The target was Gag-pol polyprotein from Pentapetalae, possibly a single domain of it.

Target sequence: MFALGNAMTKFNGLNYADWSEKIQFQLGVMNLDMALIMDEKPAAITEDSTEDEKALLEDWERSNRLSLNLMRMTMADNVKPSIPNTENAREFMKNIKKFLSNKFEMKDMGVFEKT

Starting binder sequence: SILSSKEARKLIRYLFADISKMIRQSGNSKEIVKKYKRQIARLSKDYAEYLFKRLENEIAYLERNGYSENAIKEVKKLRDLALKRLKELQ

Predicted structure:
């Protein structure tokens, strides 16, 4: 069993704050949180792109793909159908927040945190 | 000279490992800023922005969860170094 999902409680629709915090921690440890953190996807590669620009986009794309995989893998099966699919990790997190807002009337200031 | 993408990723990985260690231990918190100051000053614009935003998230997490003010202060100094670099590159 791969260790990533083994130590995490799945998102069940009620534990967003705890789940989201653990997702962000796990992605940060692996340096895979770039796609969630950066405001914009890096520019598309052209013939004039430097090796560093190519590496940056590669980092972002890997972060985007693997963070989506981690988020989906750690969601309960009865919740997944309610969250619109997307190929963009930041958009997927926004879809989760919208789902919570519609169900629990979350405040405008972003993520509603529970103790 | 500006760090390559590989060097920047390595720097950031080591930095956050050391932040985690500092937070778990009541040790030499002042050494983390000294250790990383020069390398942060060599980040490209994109990696300086990434580091700044990630440190902002770390500070918010630490404050929300009641970690020591001394540890948070050192992480804020690191955030300020990343911001300084980002401003230099504008």
């Amino acid at each position: 069993m791969f260790a990533l999902g083994n130590a995490m409680t799945k998102f069940n629709g009620l534990n967003y704050a705890d789940w989201s915090e653990k997702i962000q921690f796990q992605l940060g440890v692996m340096n895979l949180d770039m796609a969630l953190i950066m405001d914009e996807k890096p520019a598309a590669i052209t013939e004039d792109s430097t090796e560093d620009e190519k590496a940056l986009l590669e980092d972002w794309e890997r972060s985007n793909r693997l963070s989506l995989n981690l988020m989906r893998m750690t969601m309960a099966d009865n919740v997944k159908p309610s969250i619109p699919n997307t190929e963009n990790a930041r958009e997927f997190m926004k879809n989760i927040k919208k789902f919570l807002s519609n169900k629990f009337e979350m405040k405008d200031m972003g993520v509603f945190e529970k103790t | 000279s500006i760090l390559s993408s590989k060097e920047a990723r390595k720097l950031i990985r080591y930095l956050f490992a050391d932040i985690s260690k500092m937070i778990r231990q009541s040790g030499n918190s002042k050494e983390i800023v000294k250790k990383y100051k020069r390398q942060i000053a060599r980040l490209s614009k994109d990696y300086a922005e990434y580091l700044f935003k990630r440190l902002e998230n770390e500070i918010a997490y630490l404050e929300r969860n009641g970690y020591s003010e001394n540890a948070i202060k050192e992480v804020k100094k690191l955030r300020d170094l990343a911001l300084k670099r980002l401003k230099e590159l504008q």

The structures and binding effects described here, however plausible, were computed and not measured.

The first mutant was R9E, in the binder's first helix, where R9 lay against target D59 and formed a salt bridge with it. Predicted affinity decreased, and the starting design remained the incumbent. The mutant could not be placed reliably on the target, probably because the mutation turned an attraction into repulsion between two carboxylates.

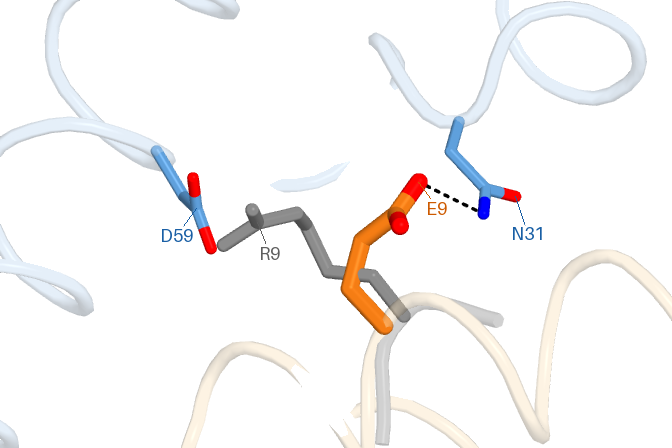
R9E near target N31 and D59, with the old side chain in gray, the new one in orange and target residues in blue. Throughout, dashed lines are the polar contacts of just the one model drawn; the text follows the consensus of the predictions, so the two can differ.

E49K changed a glutamate in the binder's third helix that rested on target M38, close to the like charge of target D39. Predicted affinity was essentially unchanged, so the mutation was not kept. K49 formed a salt bridge with D39, but the M38 contact disappeared, and the two effects may have cancelled.

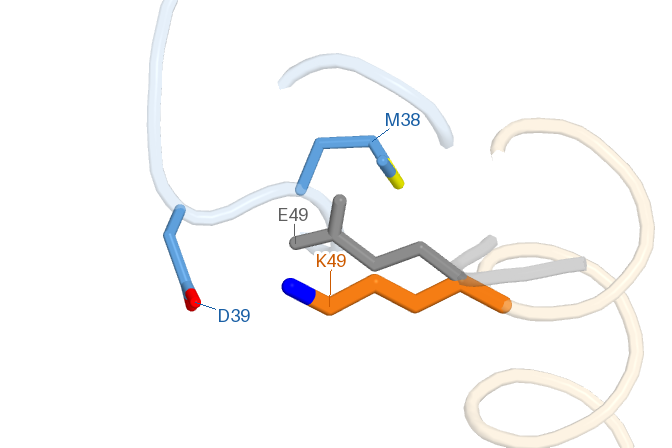
E49K beside target M38 and D39.

In the first helix, R13E replaced an arginine that only grazed target N31. This mutation was expected to enhance affinity, and the mutant became the incumbent. E13 sat more firmly against N31. It may also have steadied its own helix by pairing with binder R9, one turn away.

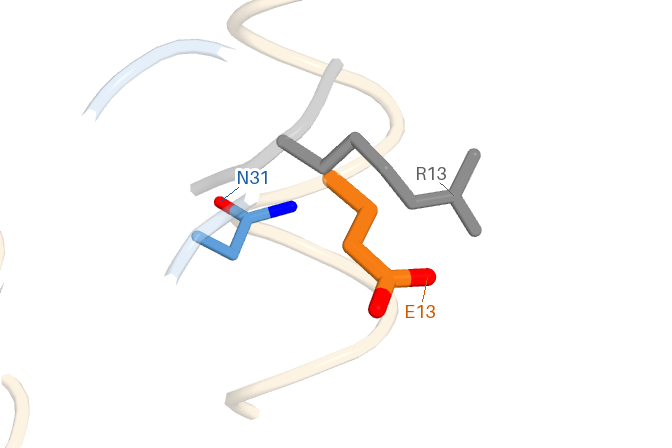
R13E beside target N31.

E13Q then swapped that glutamate, which leaned on target N31, for its neutral amide. Predicted affinity decreased, and E13 stayed. Q13 made only marginal contact with N31. Since the two side chains are almost the same size, the result suggested that the carboxylate itself mattered.

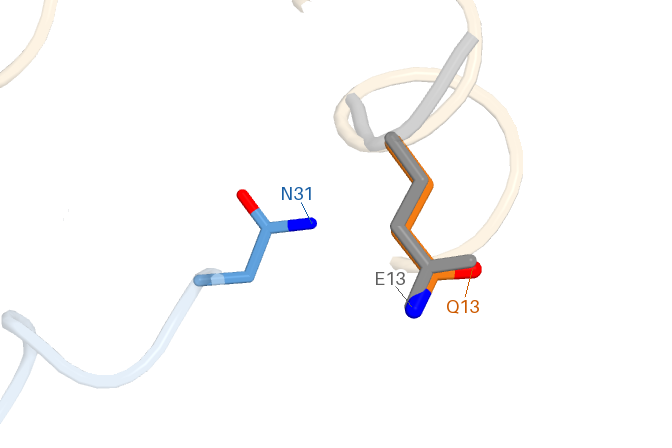
E13Q beside target N31.

E13L put a hydrophobic side chain at the same spot against target N31. The mutant was expected to have reduced affinity and was set aside. L13 touched both M30 and N31 of the target, and binder R9 gained a backbone hydrogen bond to N31, but binder Y61 lost its contact with target F25. The added contacts apparently did not make up for that loss or for the missing charge.

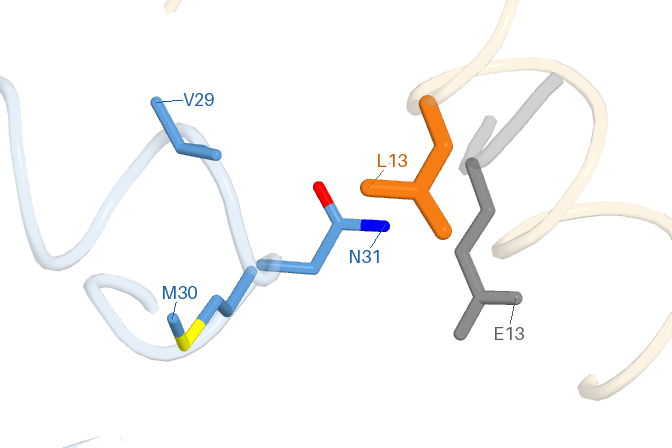
E13L with target V29, M30 and N31.

R54K altered a third-helix arginine that lay against target G28 and hydrogen-bonded to the G28 backbone and to target N31. Predicted affinity increased sharply, making this mutant the incumbent. K54 kept both hydrogen bonds, settled against target D33 and I37, and added a salt bridge with D33. Lysine's compact ammonium group probably fitted among these three polar partners better than arginine's broad guanidinium had.

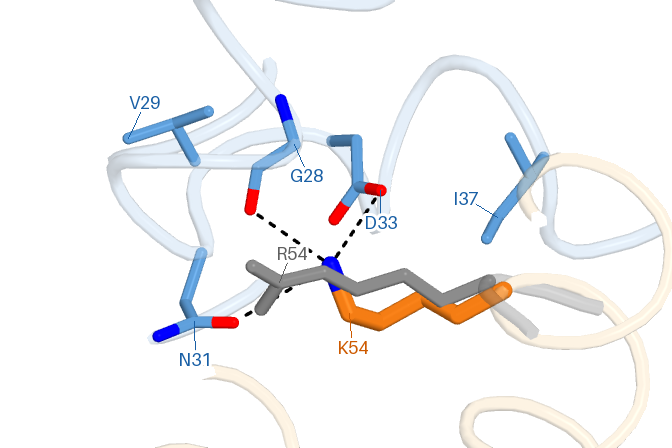
R54K among target G28, V29, N31, D33 and I37.

One turn earlier in that helix, Y50R replaced a tyrosine that hydrogen-bonded to target D33 and covered D33, M34, I37 and M38. A large decrease in predicted affinity followed, and Y50 was retained. No dependable binding mode emerged. Arginine could in principle pair with D33, but it was probably a poor substitute for an aromatic ring on this mostly hydrophobic patch.

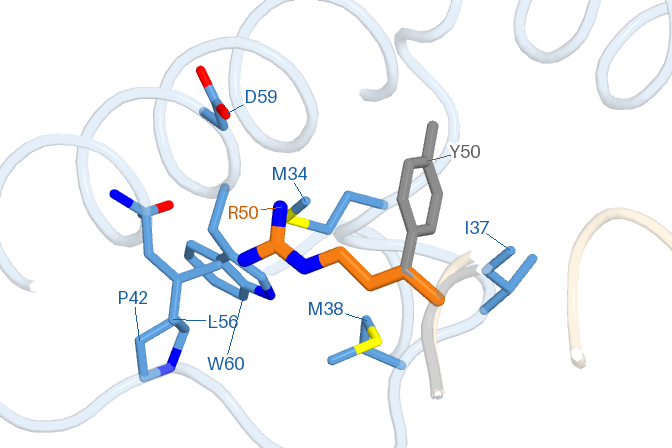
Y50R laid onto the earlier design's pose, with target M34, I37, M38, P42, L56, D59 and W60.

With R9K, the binder arginine that contacted and salt-bridged target D59 became a lysine. The change was expected to reduce affinity and was dropped. K9 preserved both interactions, so the contacts did not explain the decrease. Arginine's longer reach and its ability to engage both carboxylate oxygens may have suited D59 better.

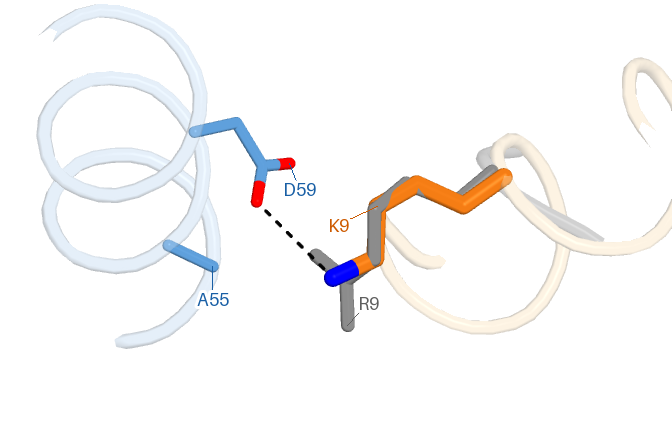
R9K near target A55 and D59.

E49K was tried again, now on the incumbent carrying R13E/R54K. Here E49 touched target M38 and hydrogen-bonded to the backbone of target D39, despite their like charges. Predicted affinity decreased, leaving E49 in place. K49 found no lasting partner on the target, and binder Y50 lost its contact with M38. In this background the glutamate seemed to have more to give up, and no salt bridge formed to compensate.

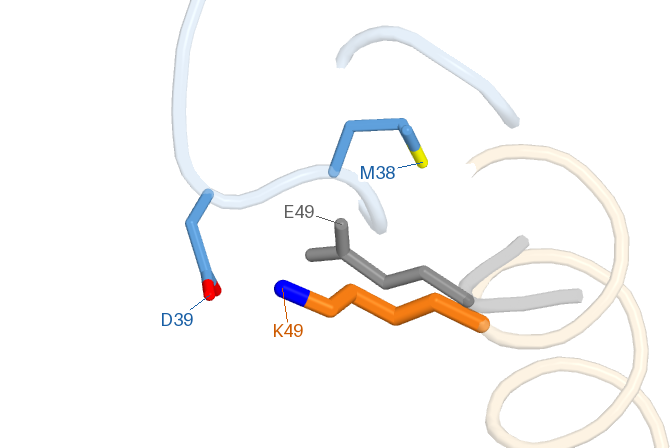
E49K with target M38 and D39, in the R13E/R54K background.

Y50M exchanged the tyrosine spanning target D33, M34, I37 and M38 for a flexible nonpolar side chain. Predicted affinity decreased steeply, and the incumbent stood. The modelling did not settle on a trustworthy complex. Hydrophobicity alone appeared insufficient, as methionine has neither the flat ring nor the hydroxyl that had bonded to D33.

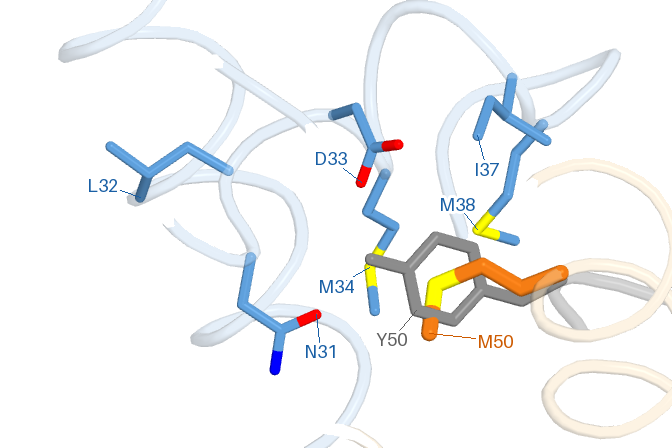
Y50M with target N31, L32, D33, M34, I37 and M38.

The next mutant, K53I, changed a third-helix lysine that lay along target I37, hydrogen-bonded to its backbone and formed a salt bridge with target D39. It was expected to reduce affinity greatly and was not carried forward. I53 still touched I37 but made neither polar interaction. Much of the lysine's value therefore seemed to lie in its charged tip.

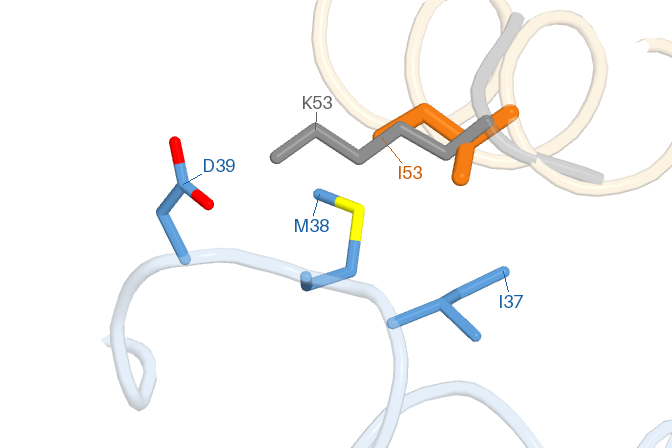
K53I beside target I37, M38 and D39.

At the start of the binder's first helix, S5N replaced a serine with two hydrogen bonds to target D52, one from its own backbone and one to the target's. Predicted affinity decreased, so S5 remained. N5 kept the bond to the D52 backbone and pressed against target D52 and A55, but the other bond was lost, as was the contact between binder Y47 and target L56. The larger side chain may have nudged this end of the binder out of position.

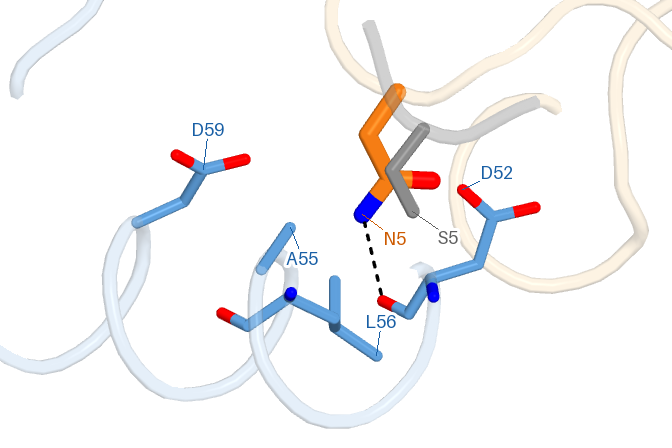
S5N with target D52, A55, L56 and D59.

S4A removed the hydroxyl from the neighboring loop serine, which merely brushed target D52. The mutant showed a large decrease in predicted affinity and was discarded. It had no well-defined placement on the target, a result that so faint a contact did not explain. Serine often caps the start of a helix, so S4 may have helped hold binder S5 in position, which alanine could not do in the same way.

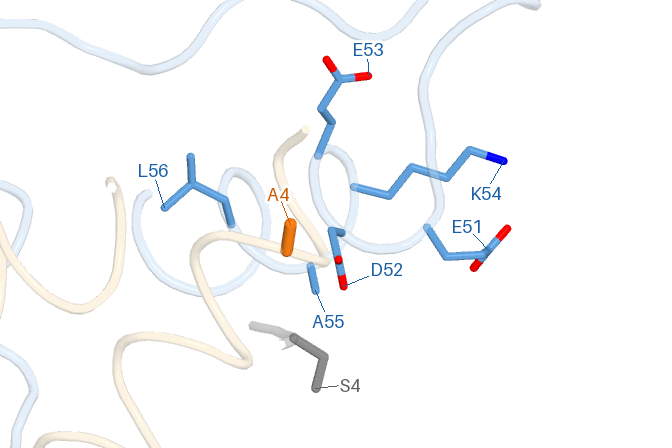
S4A laid onto the earlier design's pose, beside target residues E51 through L56.

E13L was revisited on the incumbent with K54, in which E13 only skimmed target N31. The mutation was expected to reduce affinity, and the glutamate was kept. L13 made just glancing contact with target V29 and N31. These sparse contacts explained little, though the result was consistent with a role for the negative charge, perhaps within the binder itself.

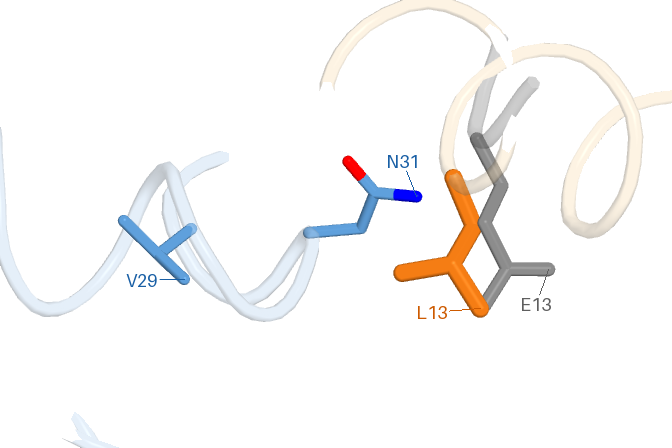
E13L near target V29 and N31, in the K54 background.

K53R kept the positive charge of the binder lysine that bridged to target D39 and held target I37 by both packing and a backbone hydrogen bond. Predicted affinity decreased, and the incumbent was unchanged. R53 retained the salt bridge and touched target I37 and M38, but lacked the hydrogen bond. Lysine seemed to have the right geometry to serve both polar partners at once.

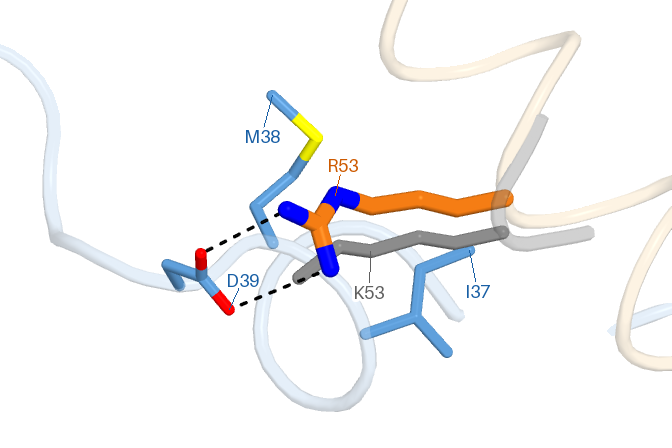
K53R beside target I37, M38 and D39.

Y50I placed a branched aliphatic residue where the tyrosine had bonded to target D33 and lain across M34, I37 and M38. This was expected to reduce affinity severely, and the mutant was rejected. As with arginine and methionine, no reliable complex was obtained. All three results pointed to a need for tyrosine's ring, its hydroxyl or both, without separating their contributions.

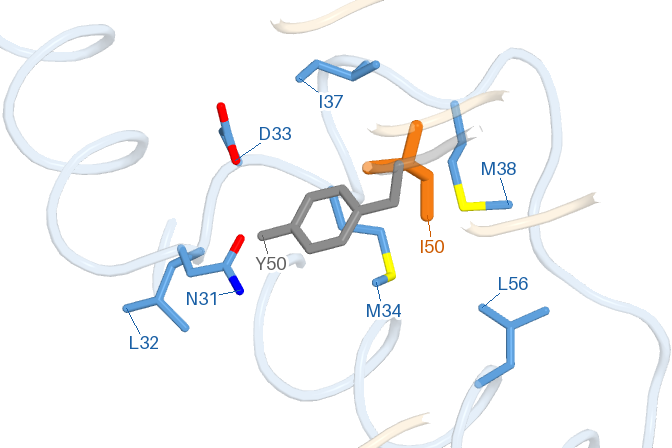
Y50I with target N31, L32, D33, M34, I37, M38 and L56.

K54N shortened and neutralized the binder lysine that hydrogen-bonded to target G28 and N31, touched I37 and salt-bridged D33. Predicted affinity decreased dramatically, so K54 was kept. The binder adopted a different pose, with N54 against target L66 and hydrogen-bonded to target N69. Asparagine probably lacked the reach and charge to anchor the original arrangement.

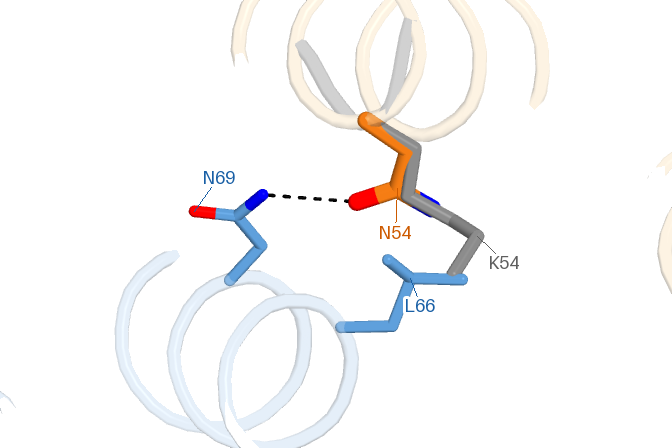
K54N near target L66 and N69, with the old binder laid onto the new pose.

Further along the first helix, S20L replaced a serine that had no consistent contact with the target. Predicted affinity increased, and this mutant took over as the incumbent. L20 reached target V29, while binder S5 fitted more closely against target D52. The leucine likely helped by covering a hydrophobic side chain that serine had left unused, without giving up any bond to the target.

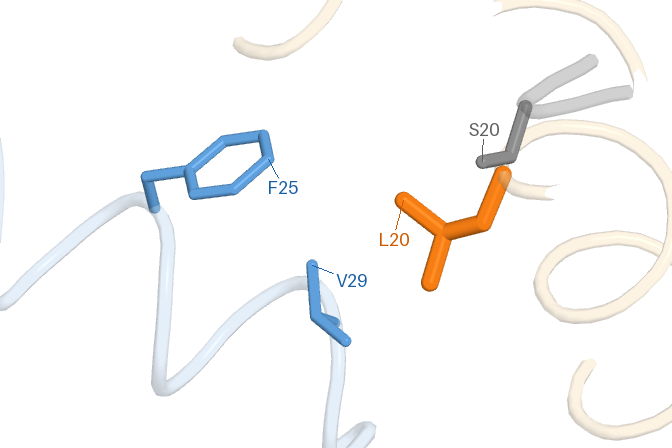
S20L near target F25 and V29.

S4D introduced a negative charge at the binder loop serine lying in light contact with target D52. It was expected to reduce affinity and was not adopted. D4 still only grazed D52. Binder N57 gained a hydrogen bond to target Q24, but binder S5 lost its packing against D52 and binder N65 lost its hydrogen bond to target E21. Aspartate can cap a helix, which might explain a milder decrease than with alanine, but its charge may have been unwelcome near D52.

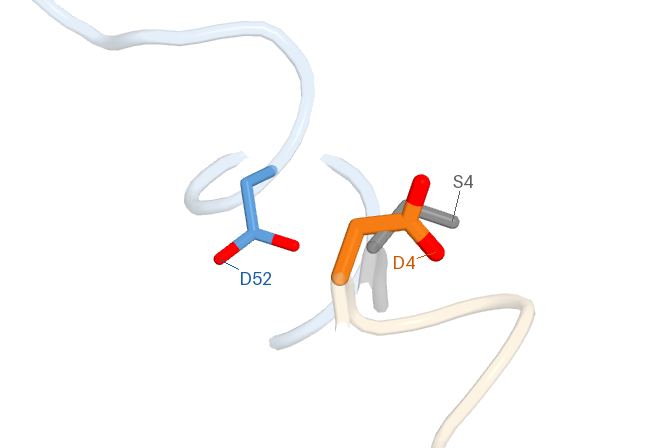
S4D beside target D52.

The best design overall carried R13E/S20L/R54K. Its predicted affinity was greatly increased over that of the starting design, and its interface was modelled with confidence.

Final binder sequence: SILSSKEARKLIEYLFADILKMIRQSGNSKEIVKKYKRQIARLSKDYAEYLFKKLENEIAYLERNGYSENAIKEVKKLRDLALKRLKELQ

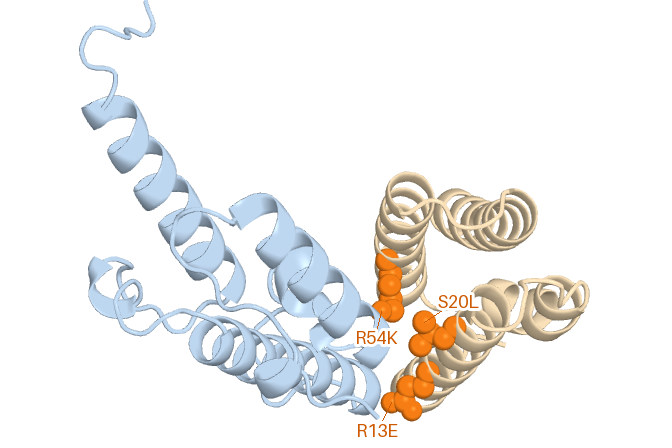
The final complex, with the target in pale blue, the binder in pale orange and the side chains that differ from the start as orange spheres.

The predictions favored a binder whose third helix set a tyrosine at position 50 on target D33, M34, I37 and M38, with lysines at 53 and 54. K53 paired with target D39, and K54 joined target G28, N31 and D33. Arginine was less favorable at both lysine positions, and the neutral replacements tried were far less so. In the first helix, the preferences were arginine at 9 for target D59, glutamate at 13 near target N31, and leucine at 20 for target V29. Small serines at 4 and 5 best suited the region by target D52.

Other binder residues completed the modelled interface but were never varied. D46 and Y47 met target L56, with Y47 also reaching target M34 and D59. E58 and Y61 lay on target F25, while Y61, R64 and N65 surrounded target E21.

The predictions argued against replacing Y50, removing the positive charges at 9, 53 and 54, or treating the barely engaged S4 as free to change. Although the site was acidic, they did not favor positive charge everywhere: glutamate was preferred to arginine at 13, and lysine at 49 offered no gain over the glutamate beside target M38 and D39.